Target, the phage associated protein from Neisseriaceae (possibly one domain of it): MHTFDLTWGLPHNGRTCRRAVLRPLTIGGELAAIAEIDELPPLADDAAASAQTERGVRETLIYWSHQISIEGVPPDVLTADYLMDNLVSEDYKQILGEMAILVKKSTAASDGHAPDETAAQAETGA
Starting binder, a 66-residue minibinder and the first reference: MDEIKELARYFIDRGRENQLINYLLAVDEDDETVAKVFASLDFSEEQKKMVDKVLEKYREYKRARQ

Predicted structure:
Amino acid sequence: MHTFDLTWGLPHNGRTCRRAVLRPLTIGGELAAIAEIDELPPLADDAAASAQTERGVRETLIYWSHQISIEGVPPDVLTADYLMDNLVSEDYKQILGEMAILVKKSTAASDGHAPDETAAQAETGA
Amino acid sequence: MDEIKELARYFIDRGRENQLINYLLAVDEDDETVAKVFASLDFSEEQKKMVDKVLEKYREYKRARQ
Repeated sequence: MHTFDLTWGLPHNGRTCRRAVLRPLTIGGELAAIAEIDELPPLADDAAASAQTERGVRETLIYWSHQISIEGVPPDVLTADYLMDNLVSEDYKQILGEMAILVKKSTAASDGHAPDETAAQAETGA
Repeated sequence: MDEIKELARYFIDRGRENQLINYLLAVDEDDETVAKVFASLDFSEEQKKMVDKVLEKYREYKRARQ
């Protein structure tokens, strides 16, 4: 589990919600994300770079909708479409960096290597 | 580089090549640096084919954006 504050935040009920929790993807979340991605229109092998970028972003947001909770945003509101419409690009890039921190925590826990702590690094939020 | 290494390991182990490409495009890292990171990871033969394709697509898309 990894907690941080979005720089710009997400709108809900006239408020700006910044407090985020990023969790490891559950089996149920992964299967739901895969099913949602399978329902997306097929992308041609020769699709333009802009179309490939959009598809990559959409797939990422689908996975994140099953891994991120935002304080003040109900889980059923926090969808890939909501994120596509409301998550600014600076915060998108921030979450990418926070995802790497989550993955590093998971790797350290799995390997049992604790002495080289990422807690010594100052990060925005949490 | 540690960030790229961690996410490359994570995404490739899960067959999520498109997310890795999108991450690389977002951070806009030098493609030779990316190639060195991929070479440093202990990938299976099938995974090596996956990362070769990722690197080819990354280079192609990066040039198209430039």
The structures and the binding outcomes here are all computed, so a laboratory experiment could disagree with any of them.

### Variant 1: L7K with R16E

Q: In the reference, the binder's Leu7, on helix 1, packs against the target's Met99 and Ala100. Its Arg16, in the loop after that helix, lies against the target's Tyr63. Is predicted binding impaired by L7K and R16E together?

A: Yes, impaired, so the reference stays. Neither new side chain settles into a placement the model trusts. A likely reason is that Lys7 puts a charge against a nonpolar patch while Glu16 reverses the charge beside Tyr63, but the pair can't be separated here.

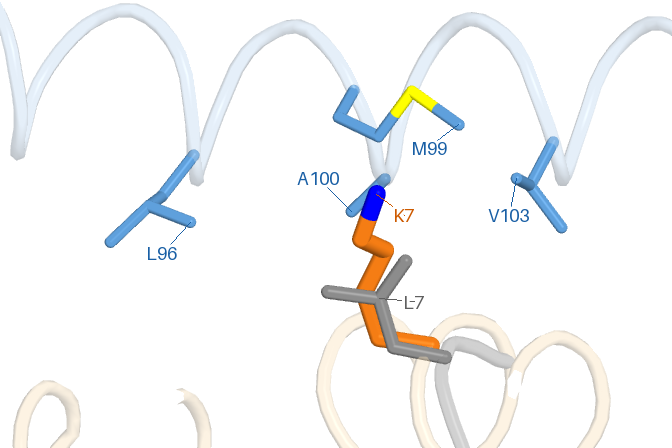
L7K laid onto the earlier pose, near the target's Leu96, Met99, Ala100 and Val103, with the old side chain gray, the new one orange and the target's residues blue. Throughout, dashed lines are the polar contacts of just the one model drawn; the text follows the consensus of the predictions, so the two can differ.

### Variant 2: E6Q with L25I

Q: The binder's Glu6, on helix 1, rests on the target's Lys104, an oppositely charged partner. Leu25, on helix 2, only grazes the target's Thr53. Up, down, or flat: predicted binding after E6Q and L25I?

A: Flat, and the reference is kept. The model is unsure where either new side chain sits. Gln6 is about as long as Glu6 but uncharged, so the attraction to Lys104 may count for little, unless Ile25 is hiding a loss.

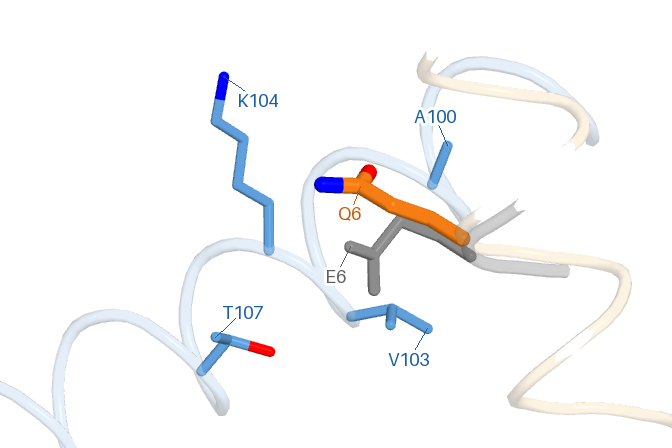
E6Q on helix 1, near the target's Ala100, Val103, Lys104 and Thr107.

### Variant 3: Q19V

Q: The binder's Gln19, on helix 2, packs on the target's Tyr63. V19 would be shorter and entirely nonpolar. Is predicted binding better after Q19V, or not?

A: Not. It's worse, and the reference doesn't change. Val19 has no reliable position in the model. Its side chain can't hydrogen-bond, which probably hurts at a spot with polar groups nearby.

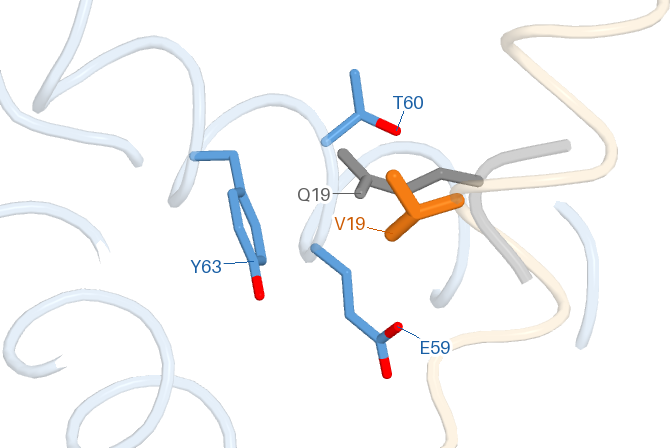
Q19V on helix 2, near the target's Glu59, Thr60 and Tyr63.

### Variant 4: R16Y

Q: Back to the binder's Arg16 and its contact with the target's Tyr63, this time alone. The edit gives up the positive charge and sets one aromatic ring near another. Is predicted binding impaired by R16Y?

A: Yes, it is, and the reference holds. No dependable contact can be read for Tyr16. The ring doesn't appear to make up for losing arginine's charge and its capacity for several hydrogen bonds.

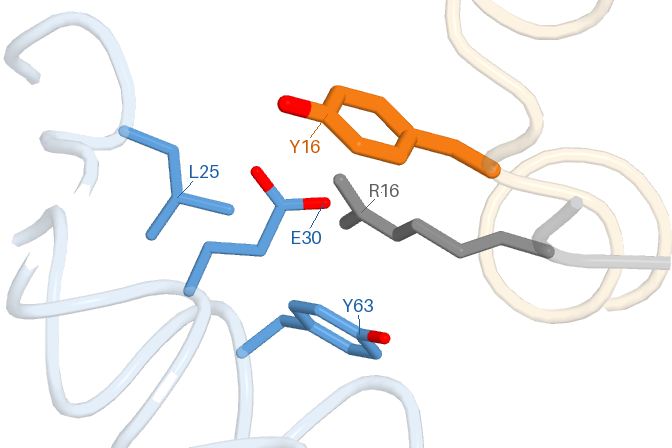
R16Y in the loop, near the target's Leu25, Glu30 and Tyr63.

### Variant 5: E6Y with Y10M

Q: Two helix 1 positions change together. The binder's Glu6 touches the target's Lys104, and its Tyr10 packs on the target's Met99 and Val103. Up, down, or flat: predicted binding after E6Y and Y10M?

A: Down, so both edits are dropped. The model places neither new side chain with confidence. Tyr6 is bulky and Met10 gives up an aromatic ring; either could be the cause, and this variant can't say which.

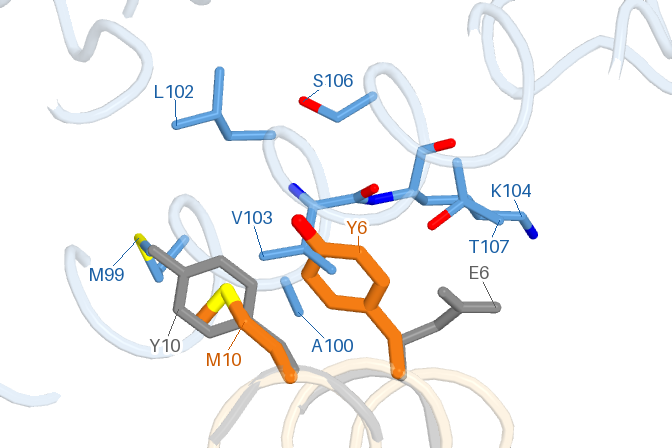
E6Y and Y10M laid onto the earlier pose, near the target's Met99, Ala100, Leu102, Val103, Lys104, Ser106 and Thr107.

### Variant 6: E3Y with A64V

Q: The binder's Glu3, near the start of helix 1, packs on the target's Ala100. Ala64, on helix 4, makes only a faint contact with the target's Ala49. Is predicted binding better after E3Y and A64V, or not?

A: Not; it's worse, and the reference remains. Where the new side chains go is uncertain. E3Y replaces a charged residue with a large aromatic one, which may be the trouble, but A64V could share the blame.

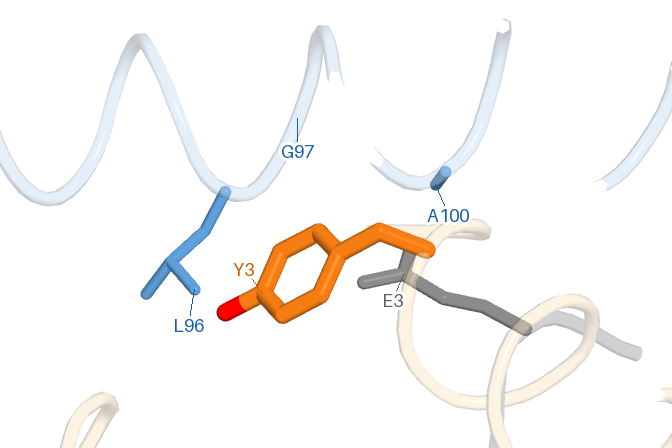
E3Y on helix 1, near the target's Leu96, Gly97 and Ala100.

### Variant 7: R16L

Q: The binder's Arg16 still lies against the target's Tyr63. Leucine could offer nonpolar packing there, but no charge. Is predicted binding impaired by R16L?

A: Yes, impaired, and arginine stays in the reference. Leu16 gets no trustworthy placement. As with R16Y, a nonpolar contact alone seems a poor substitute for a side chain that is both long and charged.

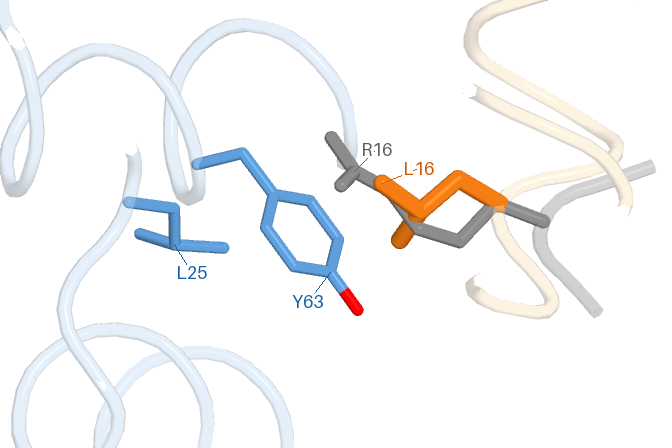
R16L in the loop, near the target's Leu25 and Tyr63.

### Variant 8: L7F with R16K

Q: Both edits are milder than those in the first variant. The binder's Leu7, against the target's Met99 and Ala100, becomes a larger nonpolar residue. Arg16, against Tyr63, keeps its positive charge as lysine. Up, down, or flat: predicted binding after L7F and R16K?

A: Down, and the reference is unchanged. The model commits to neither side chain. Phe7 may be too large for its spot, or Lys16 may miss arginine's broader, flatter charged group. The contacts don't decide between them.

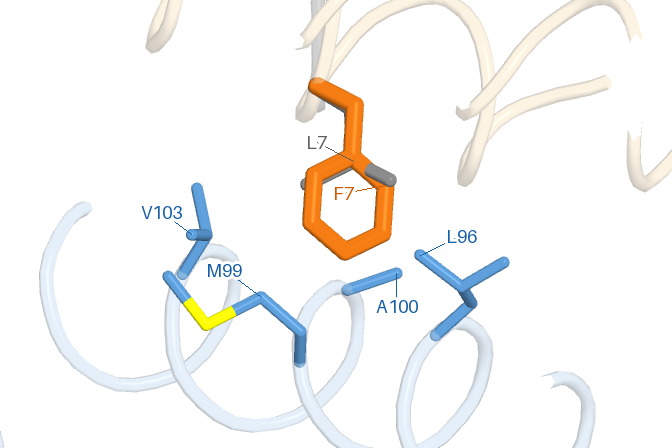
L7F laid onto the earlier pose, near the target's Leu96, Met99, Ala100 and Val103.

### Variant 9: E6A

Q: The binder's Glu6 rests on the target's Lys104. Alanine removes the charge and most of the side chain. Is predicted binding better after E6A, or not?

A: Better, yes, and by a large margin, so E6A is carried into the new reference. Ala6 still packs on Lys104. A small side chain evidently suffices for that contact, and the gain may come from no longer holding a charged group at the interface.

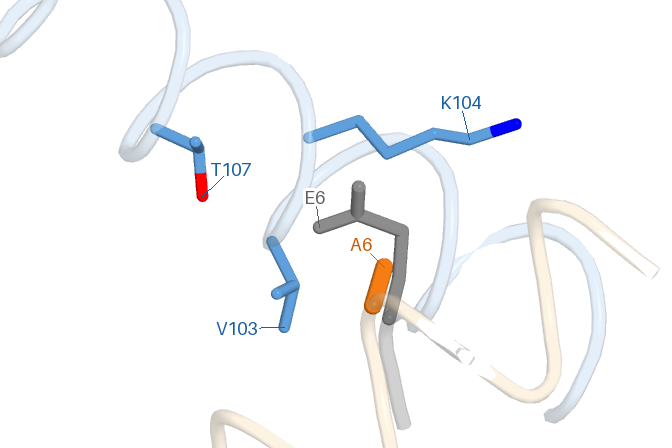
E6A on helix 1, near the target's Val103, Lys104 and Thr107.

### Variant 10: R16G

Q: With Ala6 now in the reference, the binder's Arg16 still packs on the target's Tyr63. Glycine would leave no side chain there at all. Is predicted binding impaired by R16G?

A: Yes, severely, and the reference keeps its arginine. The model gives no firm position at this residue. Glycine can neither cover Tyr63 nor carry a charge, and it may also loosen the loop.

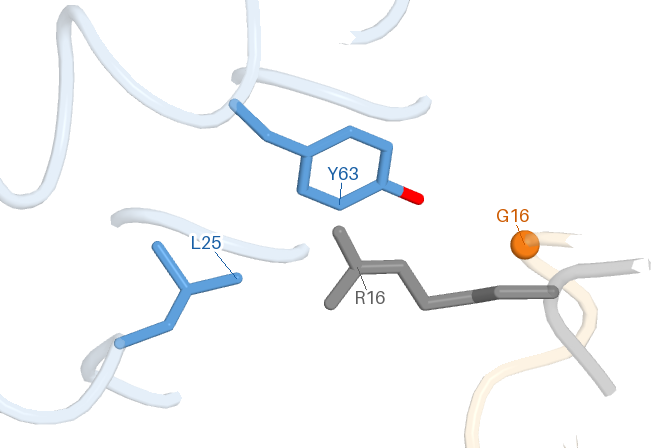
R16G in the loop, near the target's Leu25 and Tyr63.

### Variant 11: E3I

Q: The binder's Glu3 packs on the target's Ala100. Isoleucine is nonpolar, like Ala100 itself. Up, down, or flat: predicted binding after E3I?

A: Down, and far down, so Glu3 stays. Ile3 isn't placed reliably, and the contacts don't explain so large a loss. One possibility is that the negative charge is useful here; E3Y removed it too.

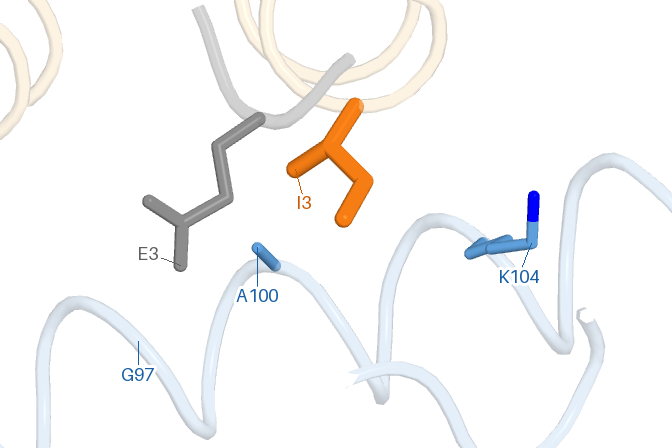
E3I on helix 1, near the target's Gly97, Ala100 and Lys104.

### Variant 12: D2S with S44N

Q: The binder's Asp2, at the start of helix 1, just grazes the target's Lys104. Ser44, in a loop, has no lasting contact with the target. Is predicted binding better after D2S and S44N, or not?

A: Not better; unchanged, and neither edit is adopted. Ser2 forms a hydrogen bond to Lys104, Asn44 still finds no steady partner, and the binder's Ala26 newly packs on the target's Tyr92. The hydrogen bond may merely replace the charge attraction lost with Asp2.

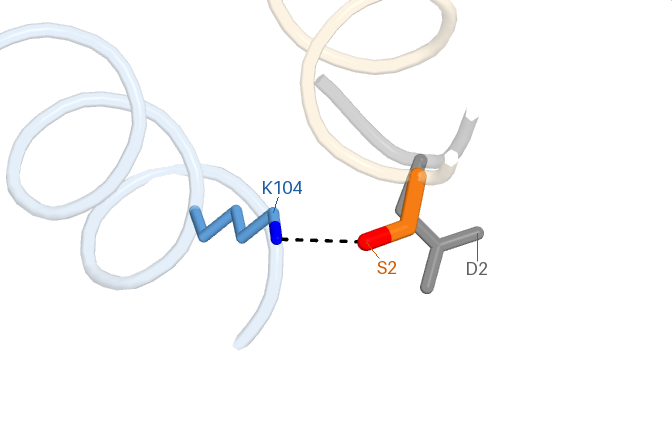
D2S at the start of helix 1, near the target's Lys104.

### Variant 13: D2E with Q19Y

Q: Asp2, close to the target's Lys104, becomes a longer acid. In the current reference the binder's Gln19 hydrogen-bonds to the target's Glu59 and packs on Tyr63; it becomes tyrosine. Is predicted binding impaired by D2E and Q19Y?

A: Yes, heavily impaired, and the reference stands. Neither new side chain has a clear position. D2E keeps the charge, so the bulky Tyr19 is the likelier culprit, though the two weren't tried apart.

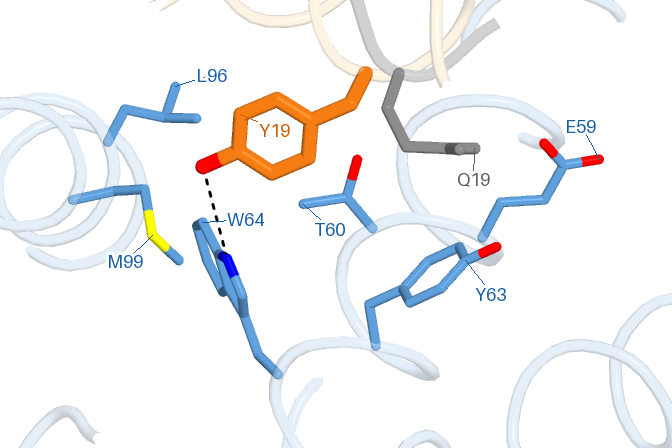
Q19Y on helix 2, near the target's Glu59, Thr60, Tyr63, Trp64, Leu96 and Met99.

### Variant 14: Q19E with N22E

Q: Two neighbors on the binder's helix 2 become acids. Gln19 hydrogen-bonds to the target's Glu59 and packs on Tyr63. Asn22 packs on Gly56 and Val57 and hydrogen-bonds to Thr60 and Tyr92. Up, down, or flat: predicted binding after Q19E and N22E?

A: Up, by a wide margin, and both edits join the reference. Glu19 now packs on Thr60 and Trp64 and hydrogen-bonds to Trp64. Glu22 keeps its hydrogen bond to Tyr92 and adds packing on Tyr92 and Leu96. The binder's Arg16 gains a hydrogen bond to the target's Gln67, while Ala6 loses Lys104 and Leu7 loses Met99. The longer acid at 22 probably reaches more of the surface, but the gain belongs to the pair.

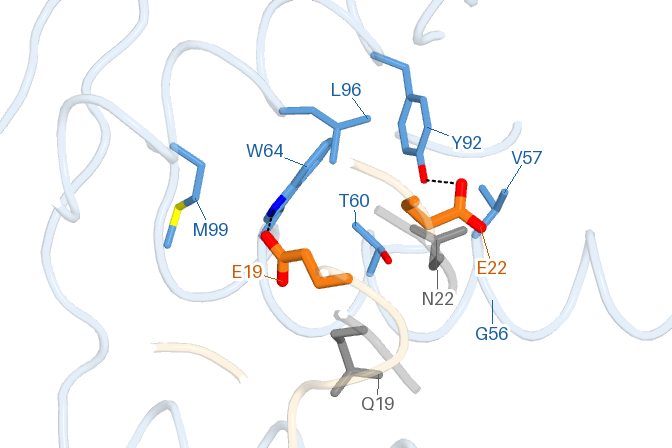
Q19E and N22E on helix 2, near the target's Gly56, Val57, Thr60, Trp64, Tyr92, Leu96 and Met99.

### Variant 15: E22I

Q: The binder's new Glu22 packs on the target's Gly56, Val57, Tyr92 and Leu96 and hydrogen-bonds to Tyr92. Isoleucine could pack but not hydrogen-bond. Is predicted binding better after E22I, or not?

A: Not. It's far worse, and Glu22 stays. Ile22 packs on Thr53, Gly56, Val57 and Tyr92, but the whole pose shifts. Ala6 regains Lys104 and Glu19 packs on Tyr63, while Glu19 loses Trp64 and Arg16 loses its hydrogen bond to Gln67. The missing hydrogen bond to Tyr92 is a likely contributor.

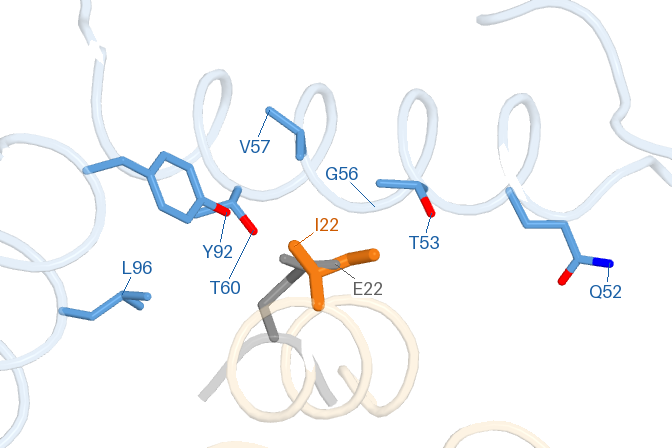
E22I on helix 2, near the target's Gln52, Thr53, Gly56, Val57, Thr60, Tyr92 and Leu96.

### Variant 16: N18Q

Q: The binder's Asn18, at the start of helix 2, hydrogen-bonds to the target's Glu59. Glutamine has the same polar group on a longer chain. Is predicted binding impaired by N18Q?

A: No, it's preserved, without a gain, so the reference keeps Asn18. Gln18 packs on the target's Gly56 but loses the hydrogen bond to Glu59. One contact may roughly offset the other.

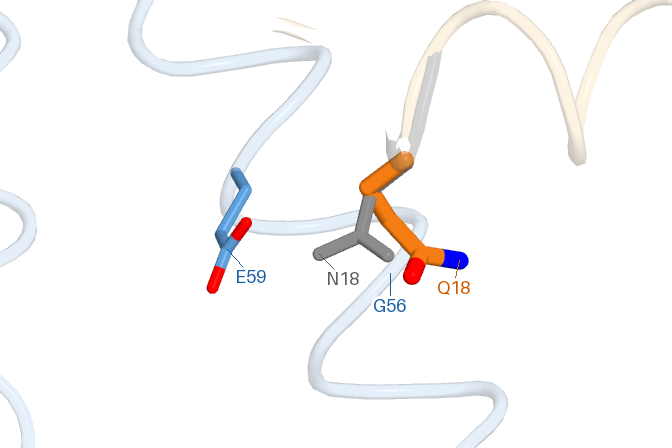
N18Q on helix 2, near the target's Gly56 and Glu59.

### Variant 17: Y61L

Q: The binder's Tyr61, on helix 4, packs on the target's Gln52 and hydrogen-bonds to it. Leucine is smaller and nonpolar. Up, down, or flat: predicted binding after Y61L?

A: Up, plainly, and Y61L enters the reference. Leu61 packs on Ala49 as well as Gln52, and the binder's neighboring Glu60 now hydrogen-bonds to Gln52. Leucine probably suits nonpolar Ala49, while Glu60 takes over the polar contact.

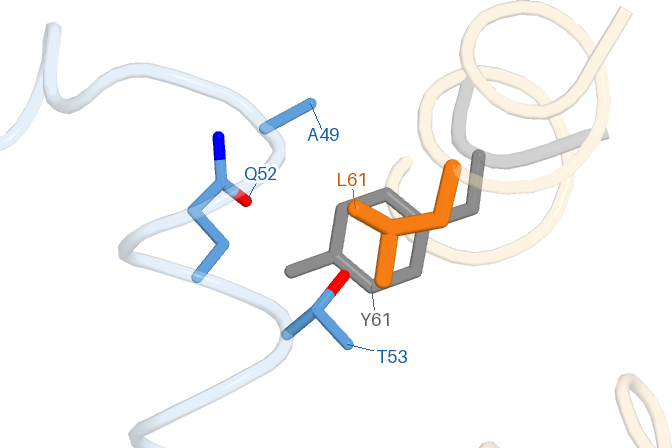
Y61L on helix 4, near the target's Ala49, Gln52 and Thr53.

### The best design and what this target wants

The overall best is the last reference, which carries E6A, Q19E, N22E and Y61L and is predicted to bind far better than the start: MDEIKALARYFIDRGRENELIEYLLAVDEDDETVAKVFASLDFSEEQKKMVDKVLEKYRELKRARQ

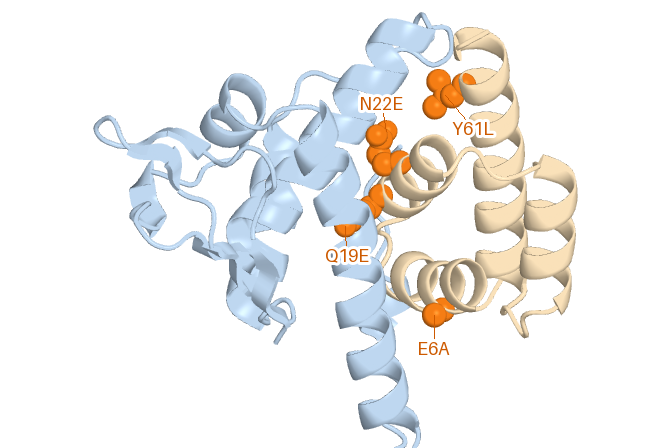
The whole final complex, with the target pale blue, the binder pale orange and the side chains that differ from the start shown as orange spheres.

The predictions favor a binder that matches each part of this surface with a different kind of side chain.

On helix 1, they favor a small residue at 6: alanine helps greatly, glutamine (tried with L25I) changes nothing, and tyrosine (tried with Y10M) comes with a loss. Keep Glu3, since both uncharged replacements do worse, though one came with A64V. Leu7 and Tyr10 cover the target's Met99, Ala100 and Val103. They look worth keeping, but neither was ever changed alone.

In the loop, keep Arg16, which reaches the target's Tyr63 and Gln67. Tyrosine, leucine and glycine each fail alone; glutamate and lysine fail only alongside edits at Leu7.

On helix 2, acids at 19 and 22 suit the target's Trp64 and Tyr92, with credit shared between them. Avoid valine at 19 and isoleucine at 22; tyrosine at 19 also looks poor, though it was tried with D2E. Position 18 accepts either asparagine or glutamine.

On helix 4, a mid-sized nonpolar residue at 61 fits against the target's Ala49 and Gln52, with Glu60 beside it for the hydrogen bond.